User: What is the target, and where does the binder sit?

Advisor: It is a head decoration protein from Lysinibacillus. The binder, a nanobody, sits on a patch made mostly of loops, where leucines lie among glycines and polar residues. All structures and outcomes here are computed, and none comes from a binding measurement.

User: These are the sequences, numbered sequentially along each chain rather than by an antibody scheme.

Target: MKLNEQVGSYEPNNLVYDTAFPIQAGSAKLKGGQGLLLQGTIIGKNSEGEYLVASSTATTPIIADVILADDVDTGSEPGKSVFAETYISGSFNSDALLTDGTDKVSVHYDVLRTKGIYLKASI

Starting nanobody: EVQLVESGGGLVQPGRSLTLSCAASGSISSFYLMGWYRQAPGKQRELVAAIQSGITRYADSVKGRFTISRDNAKNSIYLQMNSLRPEDTALYYCARTDRGEDTQHYWGQGTQVTVSS

Predicted starting complex, target first:
Amino acid sequence: MKLNEQVGSYEPNNLVYDTAFPIQAGSAKLKGGQGLLLQGTIIGKNSEGEYLVASSTATTPIIADVILADDVDTGSEPGKSVFAETYISGSFNSDALLTDGTDKVSVHYDVLRTKGIYLKASI
Amino acid sequence: EVQLVESGGGLVQPGRSLTLSCAASGSISSFYLMGWYRQAPGKQRELVAAIQSGITRYADSVKGRFTISRDNAKNSIYLQMNSLRPEDTALYYCARTDRGEDTQHYWGQGTQVTVSS
Repeated sequence: MKLNEQVGSYEPNNLVYDTAFPIQAGSAKLKGGQGLLLQGTIIGKNSEGEYLVASSTATTPIIADVILADDVDTGSEPGKSVFAETYISGSFNSDALLTDGTDKVSVHYDVLRTKGIYLKASI
Repeated sequence: EVQLVESGGGLVQPGRSLTLSCAASGSISSFYLMGWYRQAPGKQRELVAAIQSGITRYADSVKGRFTISRDNAKNSIYLQMNSLRPEDTALYYCARTDRGEDTQHYWGQGTQVTVSS
């Protein structure tokens, strides 16, 4: 996991936009059965306190809360939850973030900003 | 229903290249995760490469040698495997995870890659 910006690097990870706001890490219990979730996925917790991919269009919407900090295989079994590292604050490149596949990243901008997570476009 | 069909496996000498293909029924749009997994005899299935929304991931053991790509017009993903090693010998599976109201997982039947002199 990378916690600092690397300019001109050969590394493929451009998730962190800059360090103007400190990156802070947290932990989240990911609900099992979501398969492979990639670093940079926007996630939020359900009523049970387990984290799912954020979704504004689900029957019960999942409000964006944090950014997944690592790739995590949550398997195919819903009852086998997995703990994962998250970013709970910082500035992140919106082009490197992932959603539920239906939402645009921009639908989550305002809610994430209230949590100290700032999304910036690469220029 | 989504079906995944792999092709391109075979027997090759170490140091050579192969390209695997996975044709999907239905759209392989940029917002679904697709990838390649492999399973060697007596070992657990492991991720090789994944792609979602233009973002790619690779297992450490294949970085710099393998490249995943997607062609949405052909509903296909590919795995270019260069500099093959005996350790790459495995059954290679194409996989797709669709996220909607319920997460759905789809797997192909697999294509054998054998790297031997």

What does R99E do in the binder's CDR3?

Advisor: R99 hydrogen-bonds to the backbone of target Q34 and L36 and rests against L37 and V53. The variant is predicted to bind far worse and is dropped. It has no reliable placement on the target. Glutamate is shorter and cannot donate those hydrogen bonds, which may leave this spot poorly filled.

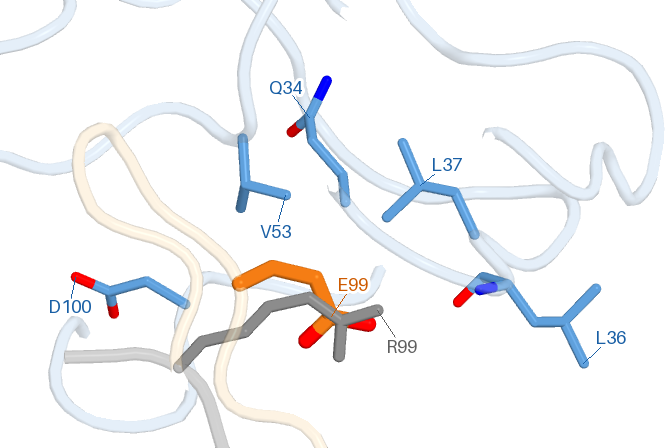
R99E near target Q34, L36, L37 and V53, with the old side chain gray, the new one orange and target residues blue. Here and below, any dashes link polar atoms that lie close in one sampled model; the text goes by what most predictions agree on, which may be fewer bonds.

User: What about I55L with R57L, in CDR2?

Advisor: I55 touches target L98, and R57 forms a salt bridge with target D71. The modelled interface deteriorates sharply, so neither mutation stays. No dependable pose emerges. Losing the charge pair or changing the branching at 55 could each contribute.

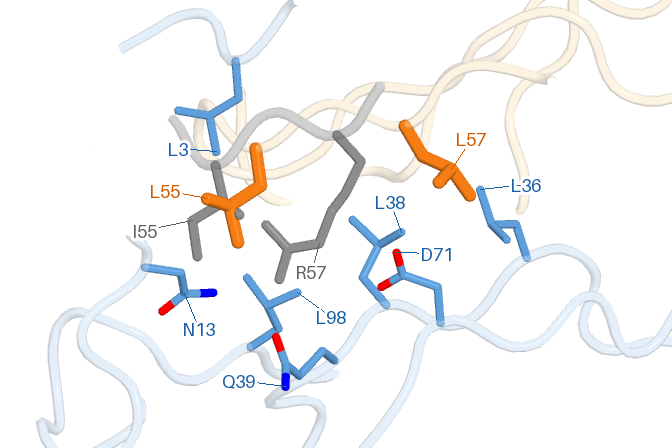
I55L and R57L with target L36, L38, D71 and L98.

User: And F31G in CDR1 with S53N in CDR2?

Advisor: F31 lies against target G101, while S53 only grazes target L98. This variant is predicted to bind better and becomes the best design so far. G31 makes little contact, but N53 settles against L98, and binder R57, R99 and H105 gain contacts with target L36, D100 and S76, respectively. Removing the ring may let the loops reseat, though either mutation could be responsible.

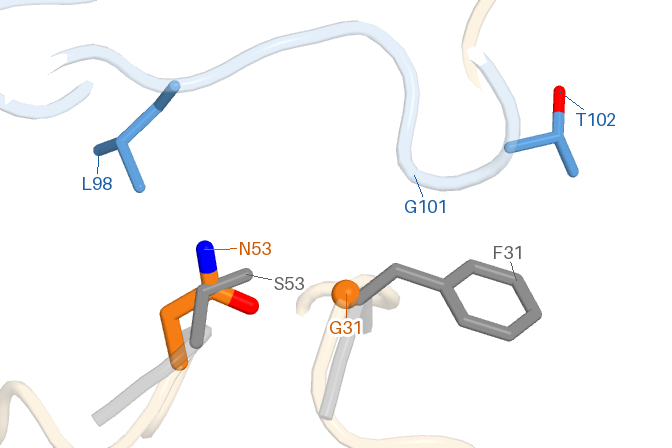
F31G and S53N beside target L98, G101 and T102.

User: What happens with R57V and, in CDR3, E101D?

Advisor: R57 now touches target L36 and L38 besides pairing with D71, and E101 skims the region around target A58 and T60. The result is expected to be a much weaker binder and is set aside. D101 hydrogen-bonds to target T59, but V57 keeps only L36, and binder H105 loses its hydrogen bonds. Valine's short reach is a plausible cause, although it is not isolated.

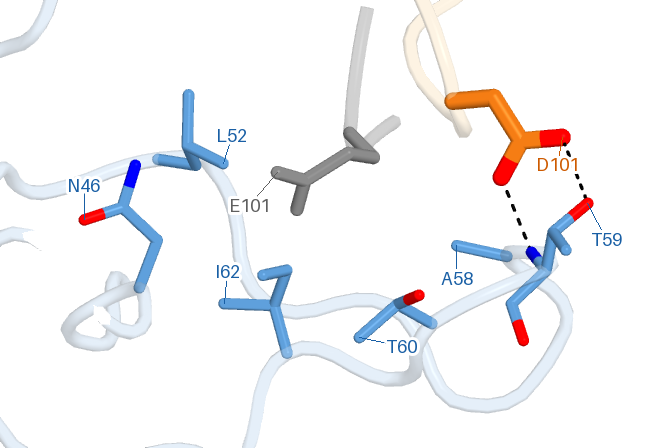
E101D among target A58, T59, T60 and I62.

User: How does R99W fare?

Advisor: R99 still bonds to the backbone of target Q34 and L36, and touches V53 and D100. The modelled interaction gets stronger, making this the best design so far. W99 keeps the Q34 backbone bond and lies against target Q34, L37, V53 and D100. The indole probably suits this partly hydrophobic spot because it combines a broad surface with a hydrogen-bond donor, both of which glutamate lacks.

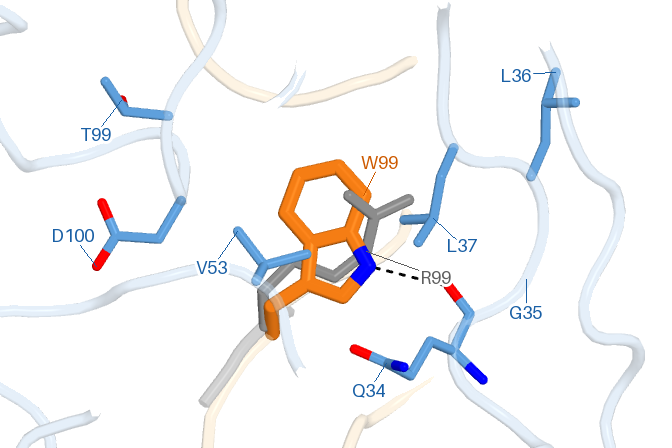
R99W with target Q34, L37, V53 and D100.

User: What does R57Y do?

Advisor: Here R57 touches target L38 and forms its salt bridge with D71. Predicted binding is about the same, so arginine stays. Y57 spreads across target L36, L38 and D71. The salt bridge thus seems replaceable, perhaps because a large ring compensates through packing.

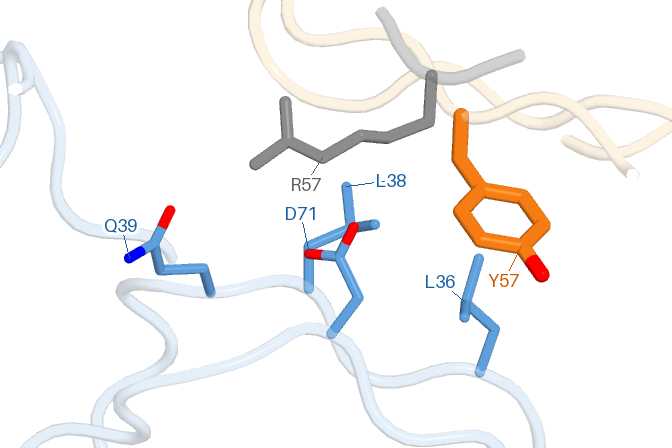
R57Y beside target L36, L38 and D71.

User: And T103I, in CDR3?

Advisor: T103 rests on target Q34. The modelled interface is essentially unchanged in quality, and threonine is retained. I103 also rests on Q34, while binder W99 loses its packing against that residue. The threonine hydroxyl appears dispensable.

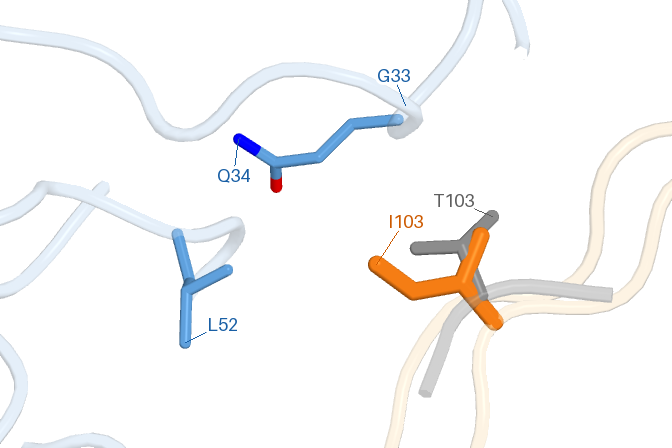
T103I near target G33, Q34 and L52.

User: What about L33K, in CDR1?

Advisor: L33 nestles against target L36 and L38. With lysine, the nanobody is predicted to bind worse, so leucine remains. K33 touches L36 and hydrogen-bonds to its backbone, but loses L38. The new bond probably does not repay the cost of placing a charge among leucines.

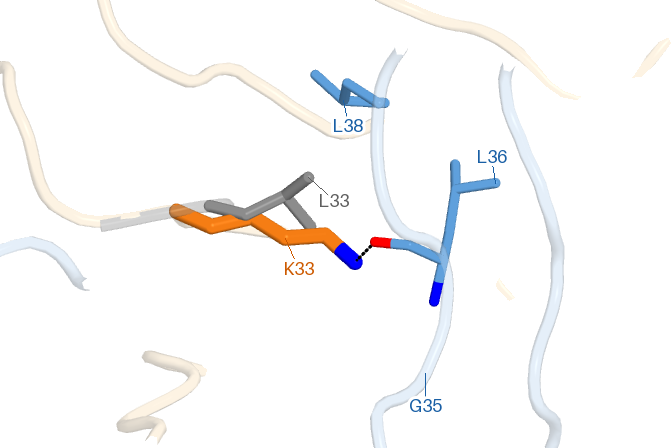
L33K with target G35, L36 and L38.

User: How do R57Q and E101W do together?

Advisor: R57 contacts target L38 and pairs with D71, whereas E101 just brushes target K31. The modelled interaction gets far weaker, and the pair is discarded. The nanobody cannot be placed with confidence, so there are no new contacts to show which mutation matters more.

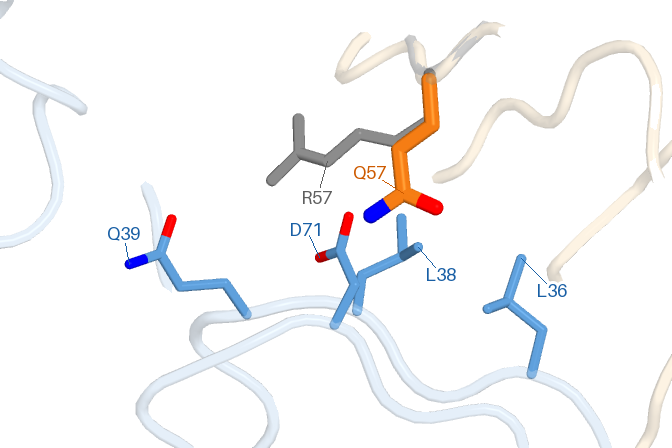
R57Q, with the variant laid onto the earlier design's pose, near target L36, L38 and D71.

User: What happens with L33W?

Advisor: L33 has its contacts with target L36 and L38. The modelled interface deteriorates greatly, and the mutation is not kept. W33 reaches both leucines, but the pose shifts. Binder Y32 leaves target G101 and T102, and binder W99 loses its bond to target Q34. The indole is likely too bulky for this space.

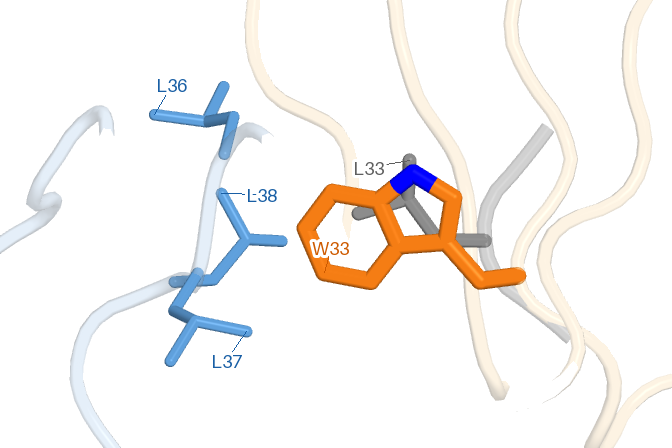
L33W beside target L36, L37 and L38.

User: And Q52F in CDR2 with T97Y in CDR3?

Advisor: Q52 touches target L98 and hydrogen-bonds to the T99 backbone, while binder T97 scarcely reaches target Q34. This variant is expected to be a far weaker binder and goes no further. It has no trustworthy pose. Phenylalanine cannot make glutamine's hydrogen bond, and either ring might crowd the interface.

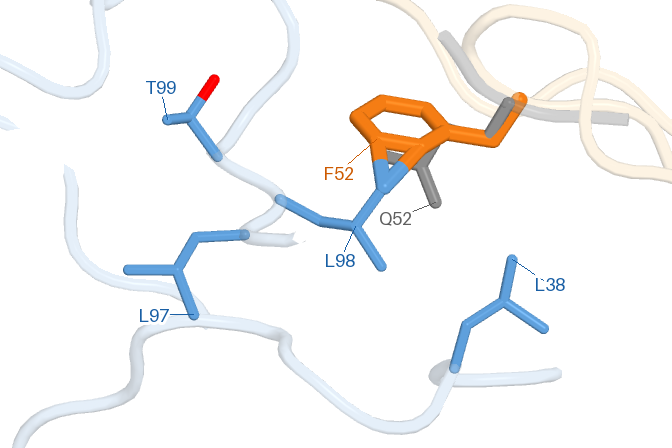
Q52F near target L38, L97, L98 and T99.

User: What does G31A do?

Advisor: G31 makes only faint contact with target G101. The variant is predicted to bind about equally well, so glycine stays. A31 meets G101, while binder Y32 loses target T102. A methyl group apparently fits without a net benefit.

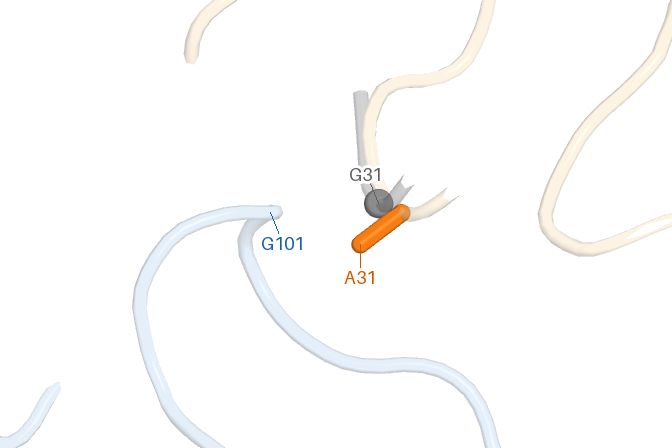
G31A beside target G101.

User: What about S29D in CDR1 with T103H?

Advisor: S29 hydrogen-bonds to the backbone of target G101, and T103 sits on target Q34. The modelled interaction gets weaker, and both mutations are left behind. In a shifted pose, D29 has no lasting contact and H103 merely grazes target G33 and L52. Each gives up an existing contact, so either could explain the decline.

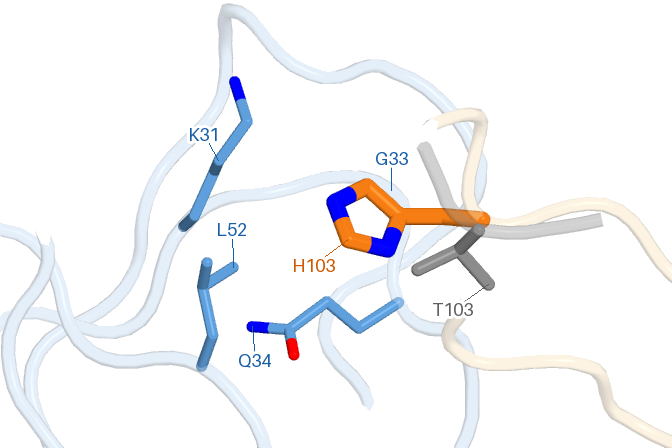
T103H among target K31, G33, Q34 and L52.

User: How does L33Y fare?

Advisor: It replaces the leucine lying against target L36 and L38. The variant is predicted to bind worse and is not adopted. Y33 keeps both contacts and adds a bond to the L36 backbone, but binder W99 and H105 lose their bonds to target Q34 and G33. As with tryptophan, a ring here seems to disturb CDR3.

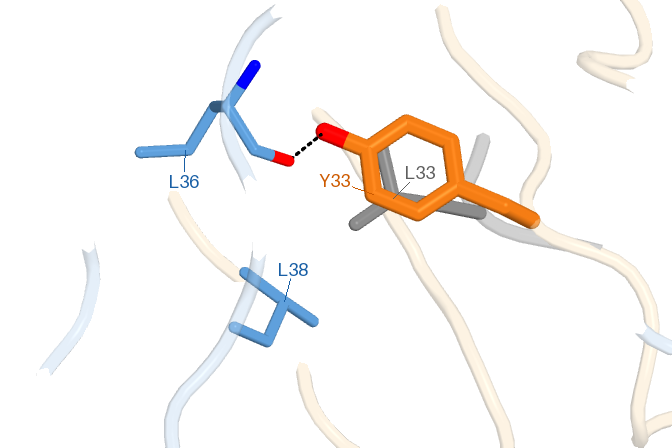
L33Y with target L36 and L38.

User: And H105F, in CDR3?

Advisor: H105 hydrogen-bonds to the backbone of target G33. The modelled interface improves, and this becomes the best design so far. F105 trades that bond for contact with target G35 and S76, and binder D102 gains a salt bridge with target K31. Glycine leaves the backbone exposed, which may offer a good surface for a flat, nonpolar ring.

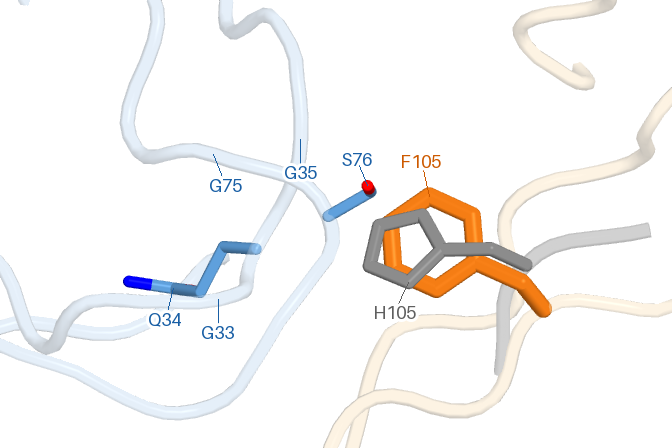
H105F near target G33, G35, G75 and S76.

User: What does R57Q do alone?

Advisor: R57 now lies along target L36 and pairs with D71. The variant is expected to be a weaker binder, so arginine is kept. Q57 touches target L36, L38 and D71 without a salt bridge, and binder F105 and W107 both lose target S76. Glutamine may fall short because it offers neither arginine's charge nor tyrosine's broad face.

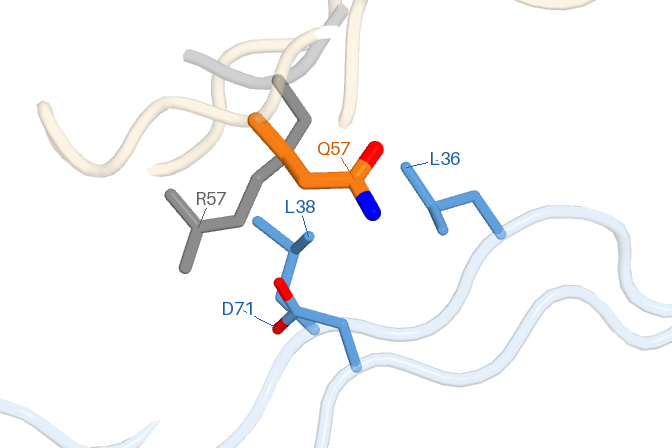
R57Q beside target L36, L38 and D71.

User: What about L33V with T97S?

Advisor: L33 contacts target L36, and T97 lightly touches target Q34. The modelled interaction gets much weaker, and neither mutation is carried forward. V33 keeps L36, and S97 bonds to the Q34 backbone and meets target G35. However, the pose moves and binder W99 loses its own Q34 bond. The smaller side chains may seat the loops differently, but their effects cannot be separated.

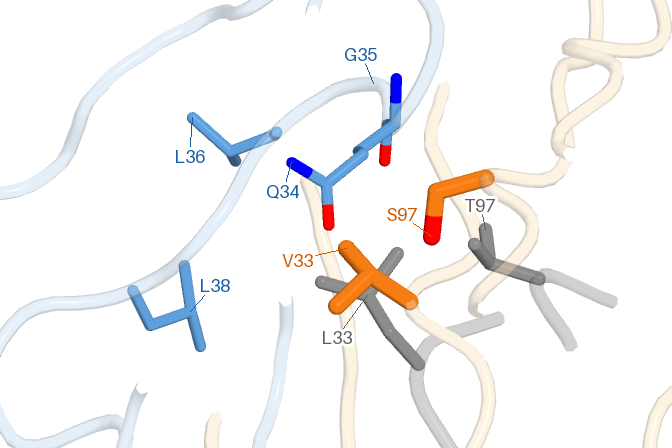
L33V and T97S with target Q34, G35, L36 and L38.

User: Which design is best overall?

Advisor: The one carrying F31G, S53N, R99W and H105F. It is predicted to bind far better than the starting nanobody, and its interface is modelled with confidence.

Final design: EVQLVESGGGLVQPGRSLTLSCAASGSISSGYLMGWYRQAPGKQRELVAAIQNGITRYADSVKGRFTISRDNAKNSIYLQMNSLRPEDTALYYCARTDWGEDTQFYWGQGTQVTVSS

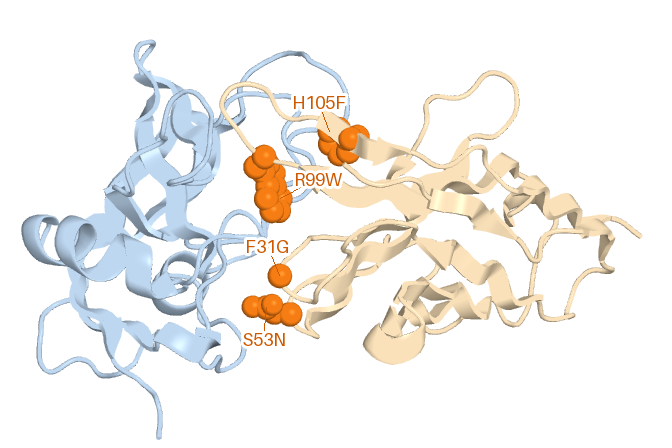
The whole final complex, with the target pale blue, the binder pale orange and side chains that differ from the start as orange spheres.

User: What does this target want from a binder?

Advisor: The predictions favor close coverage of the target's Q34 to L38 loop, with aromatic residues at particular CDR3 positions. Tryptophan at binder 99 covers target L37 and V53 while bonding to the Q34 backbone, and phenylalanine at binder 105 lies over target G35 and S76. Binder 33 does best with leucine against target L36. Binder 57 suits arginine, paired with target D71, or about equally tyrosine.

Around that core, binder Q52, N53 and I55 gather on target L98, while binder E101 and D102 make polar contacts with target T60 and K31. There is some freedom at binder 31, for glycine or alanine, and at 103, for threonine or isoleucine.

The predictions argue against glutamate at 99, lysine or large rings at 33, and glutamine at 57. Leucine or valine at 57 and rings at 52 and 97 also look unfavorable, though that evidence comes only from paired mutations. A new hydrogen bond is not enough by itself: several variants gain one, lose established contacts elsewhere and are predicted to bind worse.